Side-chain changes in a minibinder against a YlxR family protein

The target is a YlxR family protein from Mesomycoplasma.

Target sequence: MKNNKSYSRKCIFTGEILEIDKLLRFTKNKSNIVIFDKDKNLQGRGSYLKNDFEIVTKALDKKSFNRSFKMNISKENYEELRKEVILFYGKN

Starting binder sequence: MTLEELLKELSKILKEGESYLFYYKMIKSARQYAEKLESVEEFKEFVFRVRDLIKRYGDKYAMSLFIDLIKQLSENNPERMEVYLELKAQ

In silico complex, binder last:
């Protein structure tokens, strides 16, 4: 945790380049299922969204991971991600 | 906050409609209330009273979210896990 280099990534929905602590990370597992990587510790290619509830929900509505992961992500996968996002933001 | 106060608040949220803002408000309020509960009996009453409220004023999405919340709140708690399994079975 100490000495972690801060880095920037592009939000796939807004195009903004942001420090990693202002982004949510999503990755695709071996079964081609998109996972919300809440702790930013999973391996694999990442797609990032600005840490903003409205932006994230719009990105899911527009199926933004289809382009970033270059595959057709199932409707069921998007529905599960949406629930995880709502539960994530509803913690406070 | 009492269970009746929570139910009044959730009733207002569920009647307002279909924005994901309302779903997150539901989850936030329910979680904050549940964090204060000390017994499985209180937890069970909370779970099924809120489930009945969602059946009356909510929709399938609100119910699915609530079931997932209860799963989270039941992790590492065997007594709560039994309540969750009962909820899911209905």
């Amino acid at each position: 945790m100490k000495n972690n280099k801060s880095y920037s990534r592009k939000c796939i929905f807004t195009g903004e380049i942001l420090e990693i602590d202002k982004l949510l990370r999503f990755t695709k597992n071996k079964s081609n299922i998109v996972i919300f990587d809440k702790d930013k510790n999973l391996q694999g290619r990442g797609s990032y969204l600005k840490n903003d509830f409205e932006i994230v929900t719009k990105a899911l509505d527009k199926k933004s991971f289809n382009r970033s992961f270059k595959m057709n992500i199932s409707k069921e996968n998007y529905e599960e991600l949406r629930k995880e996002v709502i539960l994530f933001y509803g913690k406070n | 906050m009492t269970l009746e106060e929570l139910l009044k608040e959730l009733s207002k949220i569920l009647k307002e409609g279909e924005s994901y803002l309302f779903y997150y408000k539901m989850i936030k309020s329910a979680r904050q209330y549940a964090e204060k509960l000390e017994s499985v009996e209180e937890f069970k009453e909370f779970v099924f009273r809120v489930r009945d409220l969602i059946k009356r004023y909510g929709d399938k999405y609100a119910m699915s979210l609530f079931i997932d919340l209860i799963k989270q709140l039941s992790e590492n708690n065997p007594e709560r896990m039994e309540v969750y399994l009962e909820l899911k079975a209905q």

All structures and outcomes here are computed predictions about the interface, and none has been checked by experiment.

The first step makes two changes in the binder, R31M and D68K, which together are expected to make little difference. In the starting design, the parent for this step, Arg31 hydrogen-bonds to the backbone of target Leu87, and Asp68 forms a salt bridge with target Lys83 close to target Glu80. Reversing that charge might trade one attraction for another, but the variant cannot be placed reliably on the target. The parent stays.

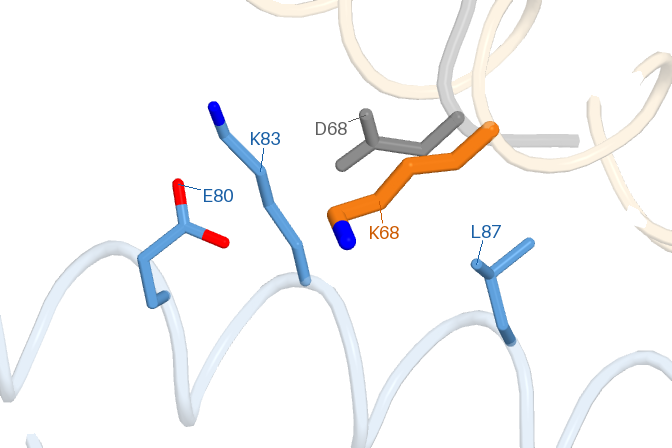
D68K is shown near target Glu80, Lys83 and Leu87, with the old side chain gray, the new one orange and target residues blue. The close-ups each come from a single predicted structure, whose polar contacts are dashed; the text counts only contacts that most of the models share.

Y20R with L69Y is expected to hurt. The parent's Tyr20 rests on target Phe53 and its Leu69 on target Leu87. Both changes bring more polar groups to hydrophobic partners, but the variant's position is uncertain and neither can be blamed alone. Both are dropped.

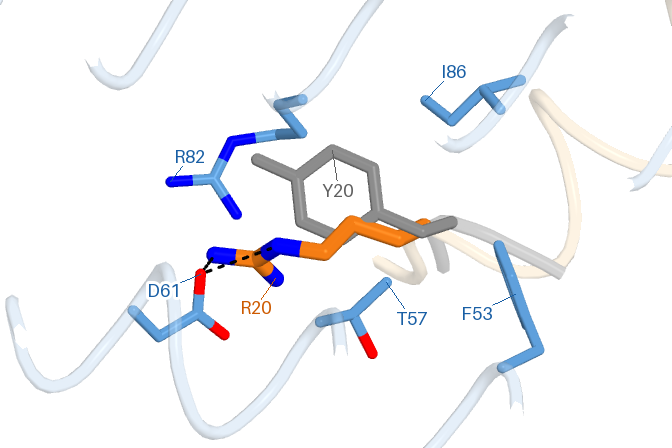
Y20R is shown with target Phe53, Thr57, Asp61, Arg82 and Ile86.

Y61F is expected to help greatly. Binder Tyr61 lies against target Arg82, Lys83 and Ile86; phenylalanine keeps these contacts and adds target Glu79. Elsewhere, binder Tyr20 gains a hydrogen bond to target Asp61. Only a hydroxyl has been removed, which suggests that this site, lined partly by the carbon stems of charged side chains, prefers a nonpolar ring. The variant becomes the parent.

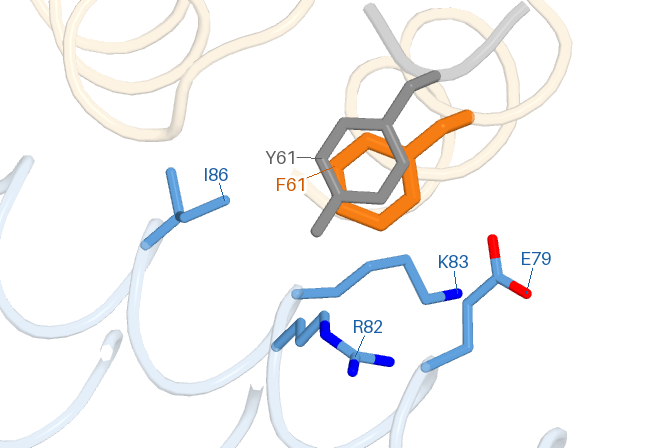
Y61F is shown with target Glu79, Arg82, Lys83 and Ile86.

The next change, L65W, is expected to hurt badly. Binder Leu65 fits against target Lys83, Ile86 and Leu87, whereas tryptophan yields no dependable model of the complex. The indole is probably too large for the space, and leucine stays.

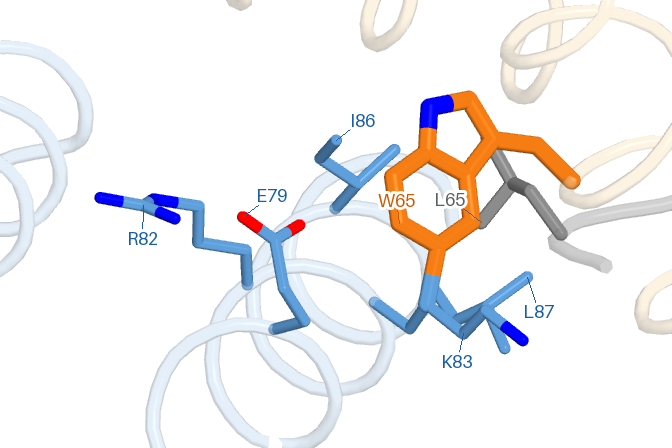
L65W is shown with target Glu79, Arg82, Lys83, Ile86 and Leu87.

F61H is expected to hurt a great deal. The parent's Phe61 touches target Glu79, Arg82, Lys83 and Ile86, but histidine's contacts cannot be assigned. Its ring is smaller and more polar, so the result fits the preference inferred from tyrosine. Phe61 is retained.

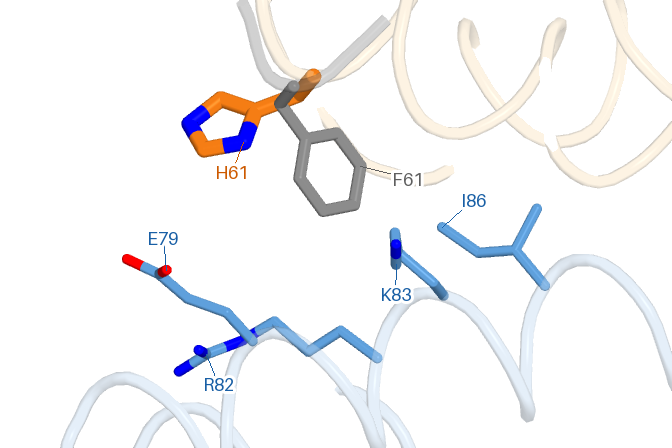
F61H is shown with target Glu79, Arg82, Lys83 and Ile86.

Together, R31K and L65A are expected to hurt severely. In the parent, Arg31 touches target Lys91 and Leu65 covers target Lys83, Ile86 and Leu87; the variant has no convincing bound arrangement. Alanine plausibly leaves a hollow, though the lysine may also contribute. Neither is kept.

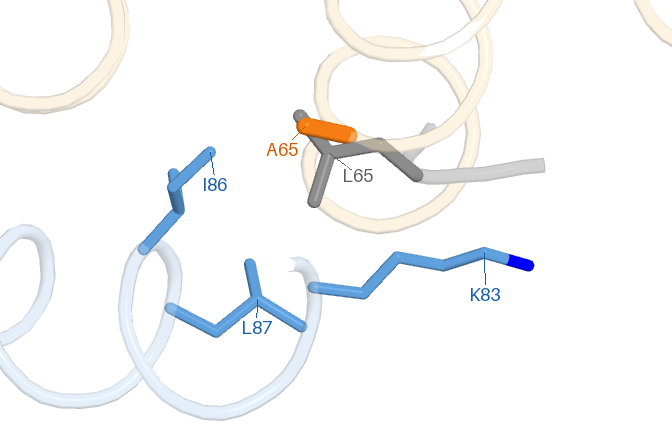
L65A is shown with target Lys83, Ile86 and Leu87.

The charge reversal K28E is expected to hurt strongly. Binder Lys28 touches target Asn92 and hydrogen-bonds to its backbone, while glutamate makes no lasting contact. Asn92 ends the target chain, so an acidic side chain may be repelled by the terminal carboxylate. The parent stands.

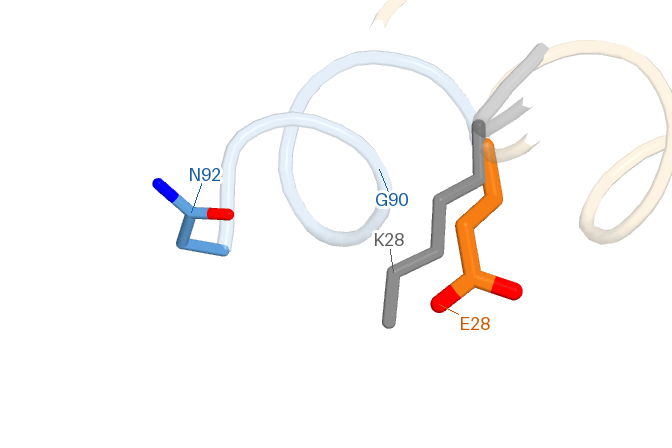
K28E is shown with target Gly90 and Asn92.

Pairing L65I with L69Y is expected to hurt greatly. Both new side chains touch the same target residues as the leucines did. Elsewhere, binder Tyr20 and Lys28 lose their hydrogen bonds to target Asp61 and Asn92, although binder Arg31 gains one to the backbone of target Lys91. Altered shapes at the center may shift how the binder sits. The two effects cannot be separated, and the pair is discarded.

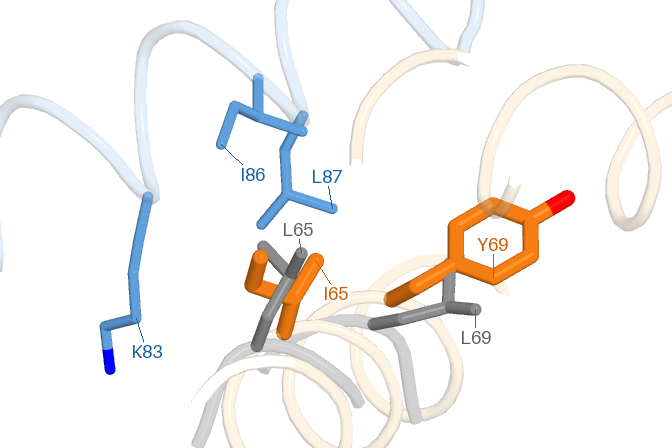
L65I and L69Y are shown with target Lys83, Ile86 and Leu87.

Q72E is expected neither to help nor to hurt. Binder Gln72 leans on target Leu87, and glutamate only grazes that residue and target Lys91. The contact appears dispensable, and the parent is unchanged.

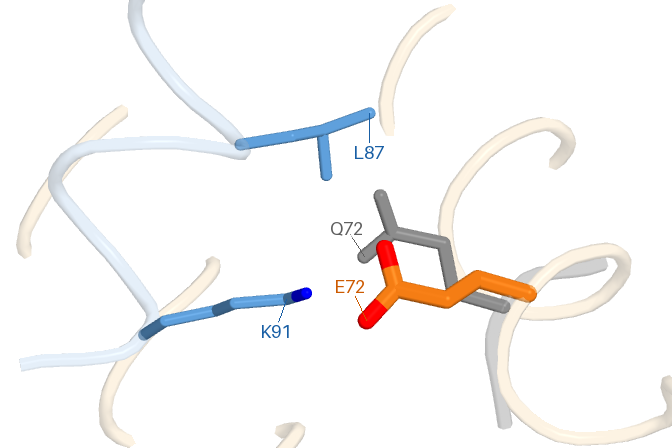
Q72E is shown with target Leu87 and Lys91.

The step to S64F is expected to hurt badly. Binder Ser64 hydrogen-bonds to target Lys83. Phenylalanine has no hydroxyl for that bond and may crowd the lysine, though the variant's placement is too uncertain to show this. Serine stays.

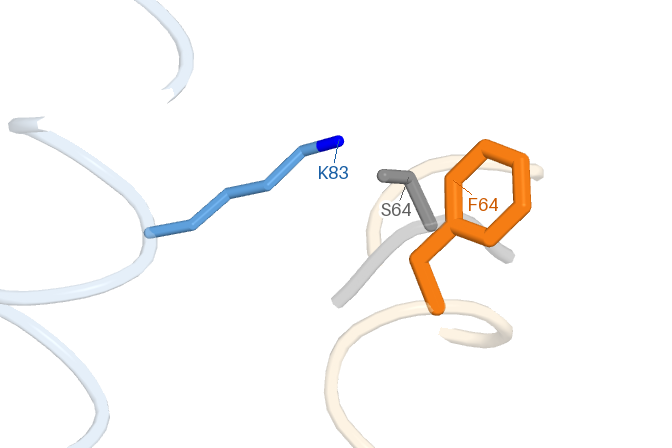
S64F is shown with target Lys83.

I27F is expected to hurt severely. Binder Ile27 nestles against target Ile86, Leu87 and Gly90. Phenylalanine holds no stable contact there, and binder Lys28 loses touch with target Asn92. The rigid ring seems unable to fit where the compact branched chain does, so the change is dropped.

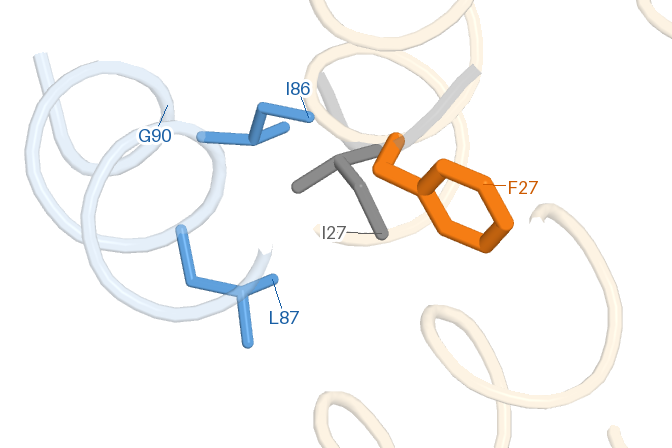
I27F is shown with target Ile86, Leu87 and Gly90.

Y20M combined with G58K is expected to help. The parent's Tyr20 touches target Phe53, Thr57 and Ile86 and hydrogen-bonds to target Asp61 and Arg82. Methionine gives up those bonds but also reaches target Leu60 and Val85, suggesting that a flexible nonpolar chain fills this patch better. Binder position 58, in a loop, has no persistent target contact before or after, although an indirect contribution remains possible. Binder Lys28 loses target Asn92, so that contact is apparently not essential. Both changes enter the new parent.

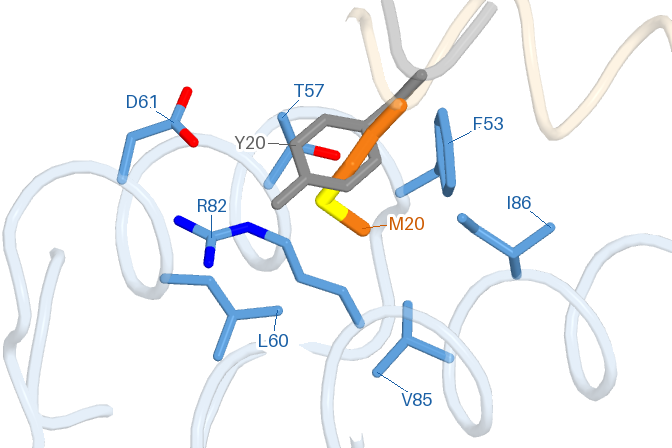
Y20M is shown with target Phe53, Thr57, Leu60, Asp61, Arg82, Val85 and Ile86.

M20T and Q72E, made together, are expected to hurt. Threonine hydrogen-bonds to target Arg82 but lacks methionine's reach to target Leu60 and Val85, while binder Glu72 again only brushes the target. Since Q72E alone was neutral in the earlier parent, the shorter side chain at position 20 is the likelier cause. Neither change is kept.

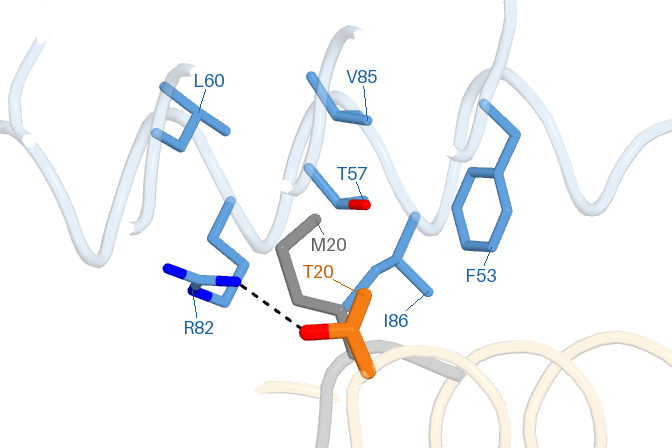
M20T is shown with target Phe53, Thr57, Leu60, Arg82, Val85 and Ile86.

L65S with Q72N is expected to hurt a great deal. Serine scarcely reaches target Lys83 and loses leucine's contacts with target Ile86 and Leu87, and binder Met20 comes away from target Phe53. Asparagine still touches target Leu87, as glutamine did. This points toward lost hydrophobic bulk at binder position 65, without isolating it. The parent stays.

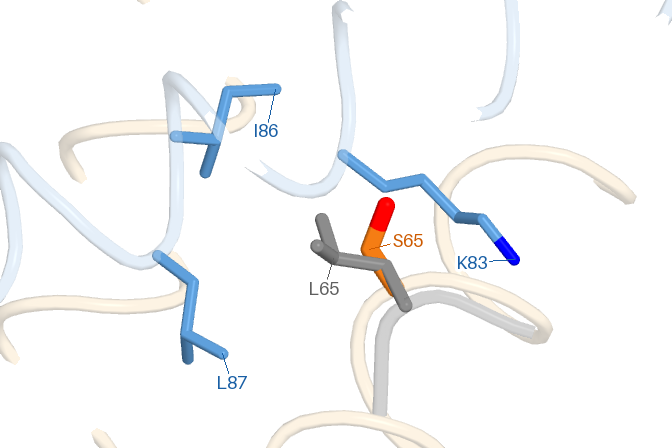
L65S is shown with target Lys83, Ile86 and Leu87.

Q72R is expected to leave binding about the same. Arginine keeps glutamine's contact with target Leu87 and adds a salt bridge to target Glu84, but it also approaches target Lys38. Attraction and repulsion may cancel, and glutamine is retained.

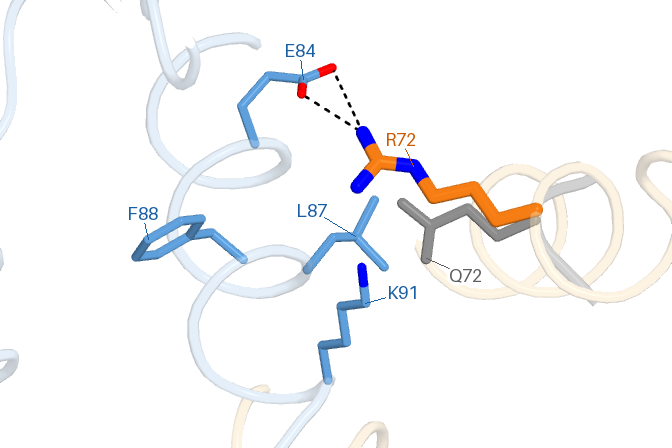
Q72R is shown with target Glu84, Leu87, Phe88 and Lys91.

The change L69F is expected to help. Leucine and phenylalanine both rest on target Leu87, while binder Asp68 gains packing against target Lys83 and binder Gln72 leaves target Leu87. The contacts alone do not explain the gain, but the broader ring may cover its partner more fully. The change is kept.

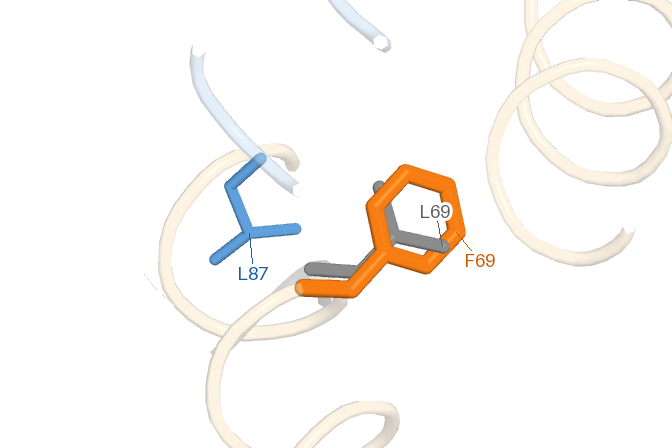
L69F is shown with target Leu87.

The best design overall carries Y20M, G58K, Y61F and L69F. Its interface is predicted with confidence, and together these changes are expected to help greatly relative to the start.

Final binder sequence: MTLEELLKELSKILKEGESMLFYYKMIKSARQYAEKLESVEEFKEFVFRVRDLIKRYKDKFAMSLFIDFIKQLSENNPERMEVYLELKAQ

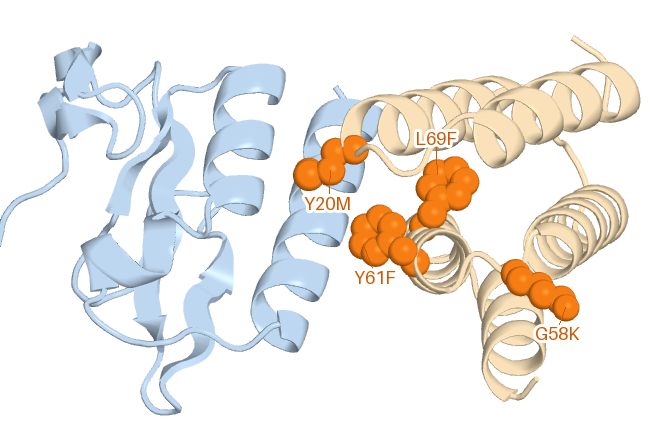
The final complex is shown with the target pale blue, the binder pale orange and the side chains changed by Y20M, G58K, Y61F and L69F as orange spheres.

The predictions favor a binder that lays well-fitted nonpolar side chains around target Ile86 and Leu87 and the neighboring patch of Phe53, Leu60 and Val85. On the binder, this means a long, flexible methionine at 20 (introduced together with Lys58), a compact isoleucine at 27, leucine at 65 and phenylalanine at both 61 and 69. Around this core, the favored design keeps Tyr24 against target Phe53 and Tyr89, Ser64 and Asp68 as polar partners of target Lys83, and Lys28 and Arg31 near the target's C-terminus.

The predictions argue against polar rings at binder position 61, bulky aromatics at 27, 64 or 65, and a negative charge at 28. Small residues at 20 or 65 and tyrosine at 69 also look unfavorable, though only from paired changes. Binder position 72 accepts either charge with little predicted effect.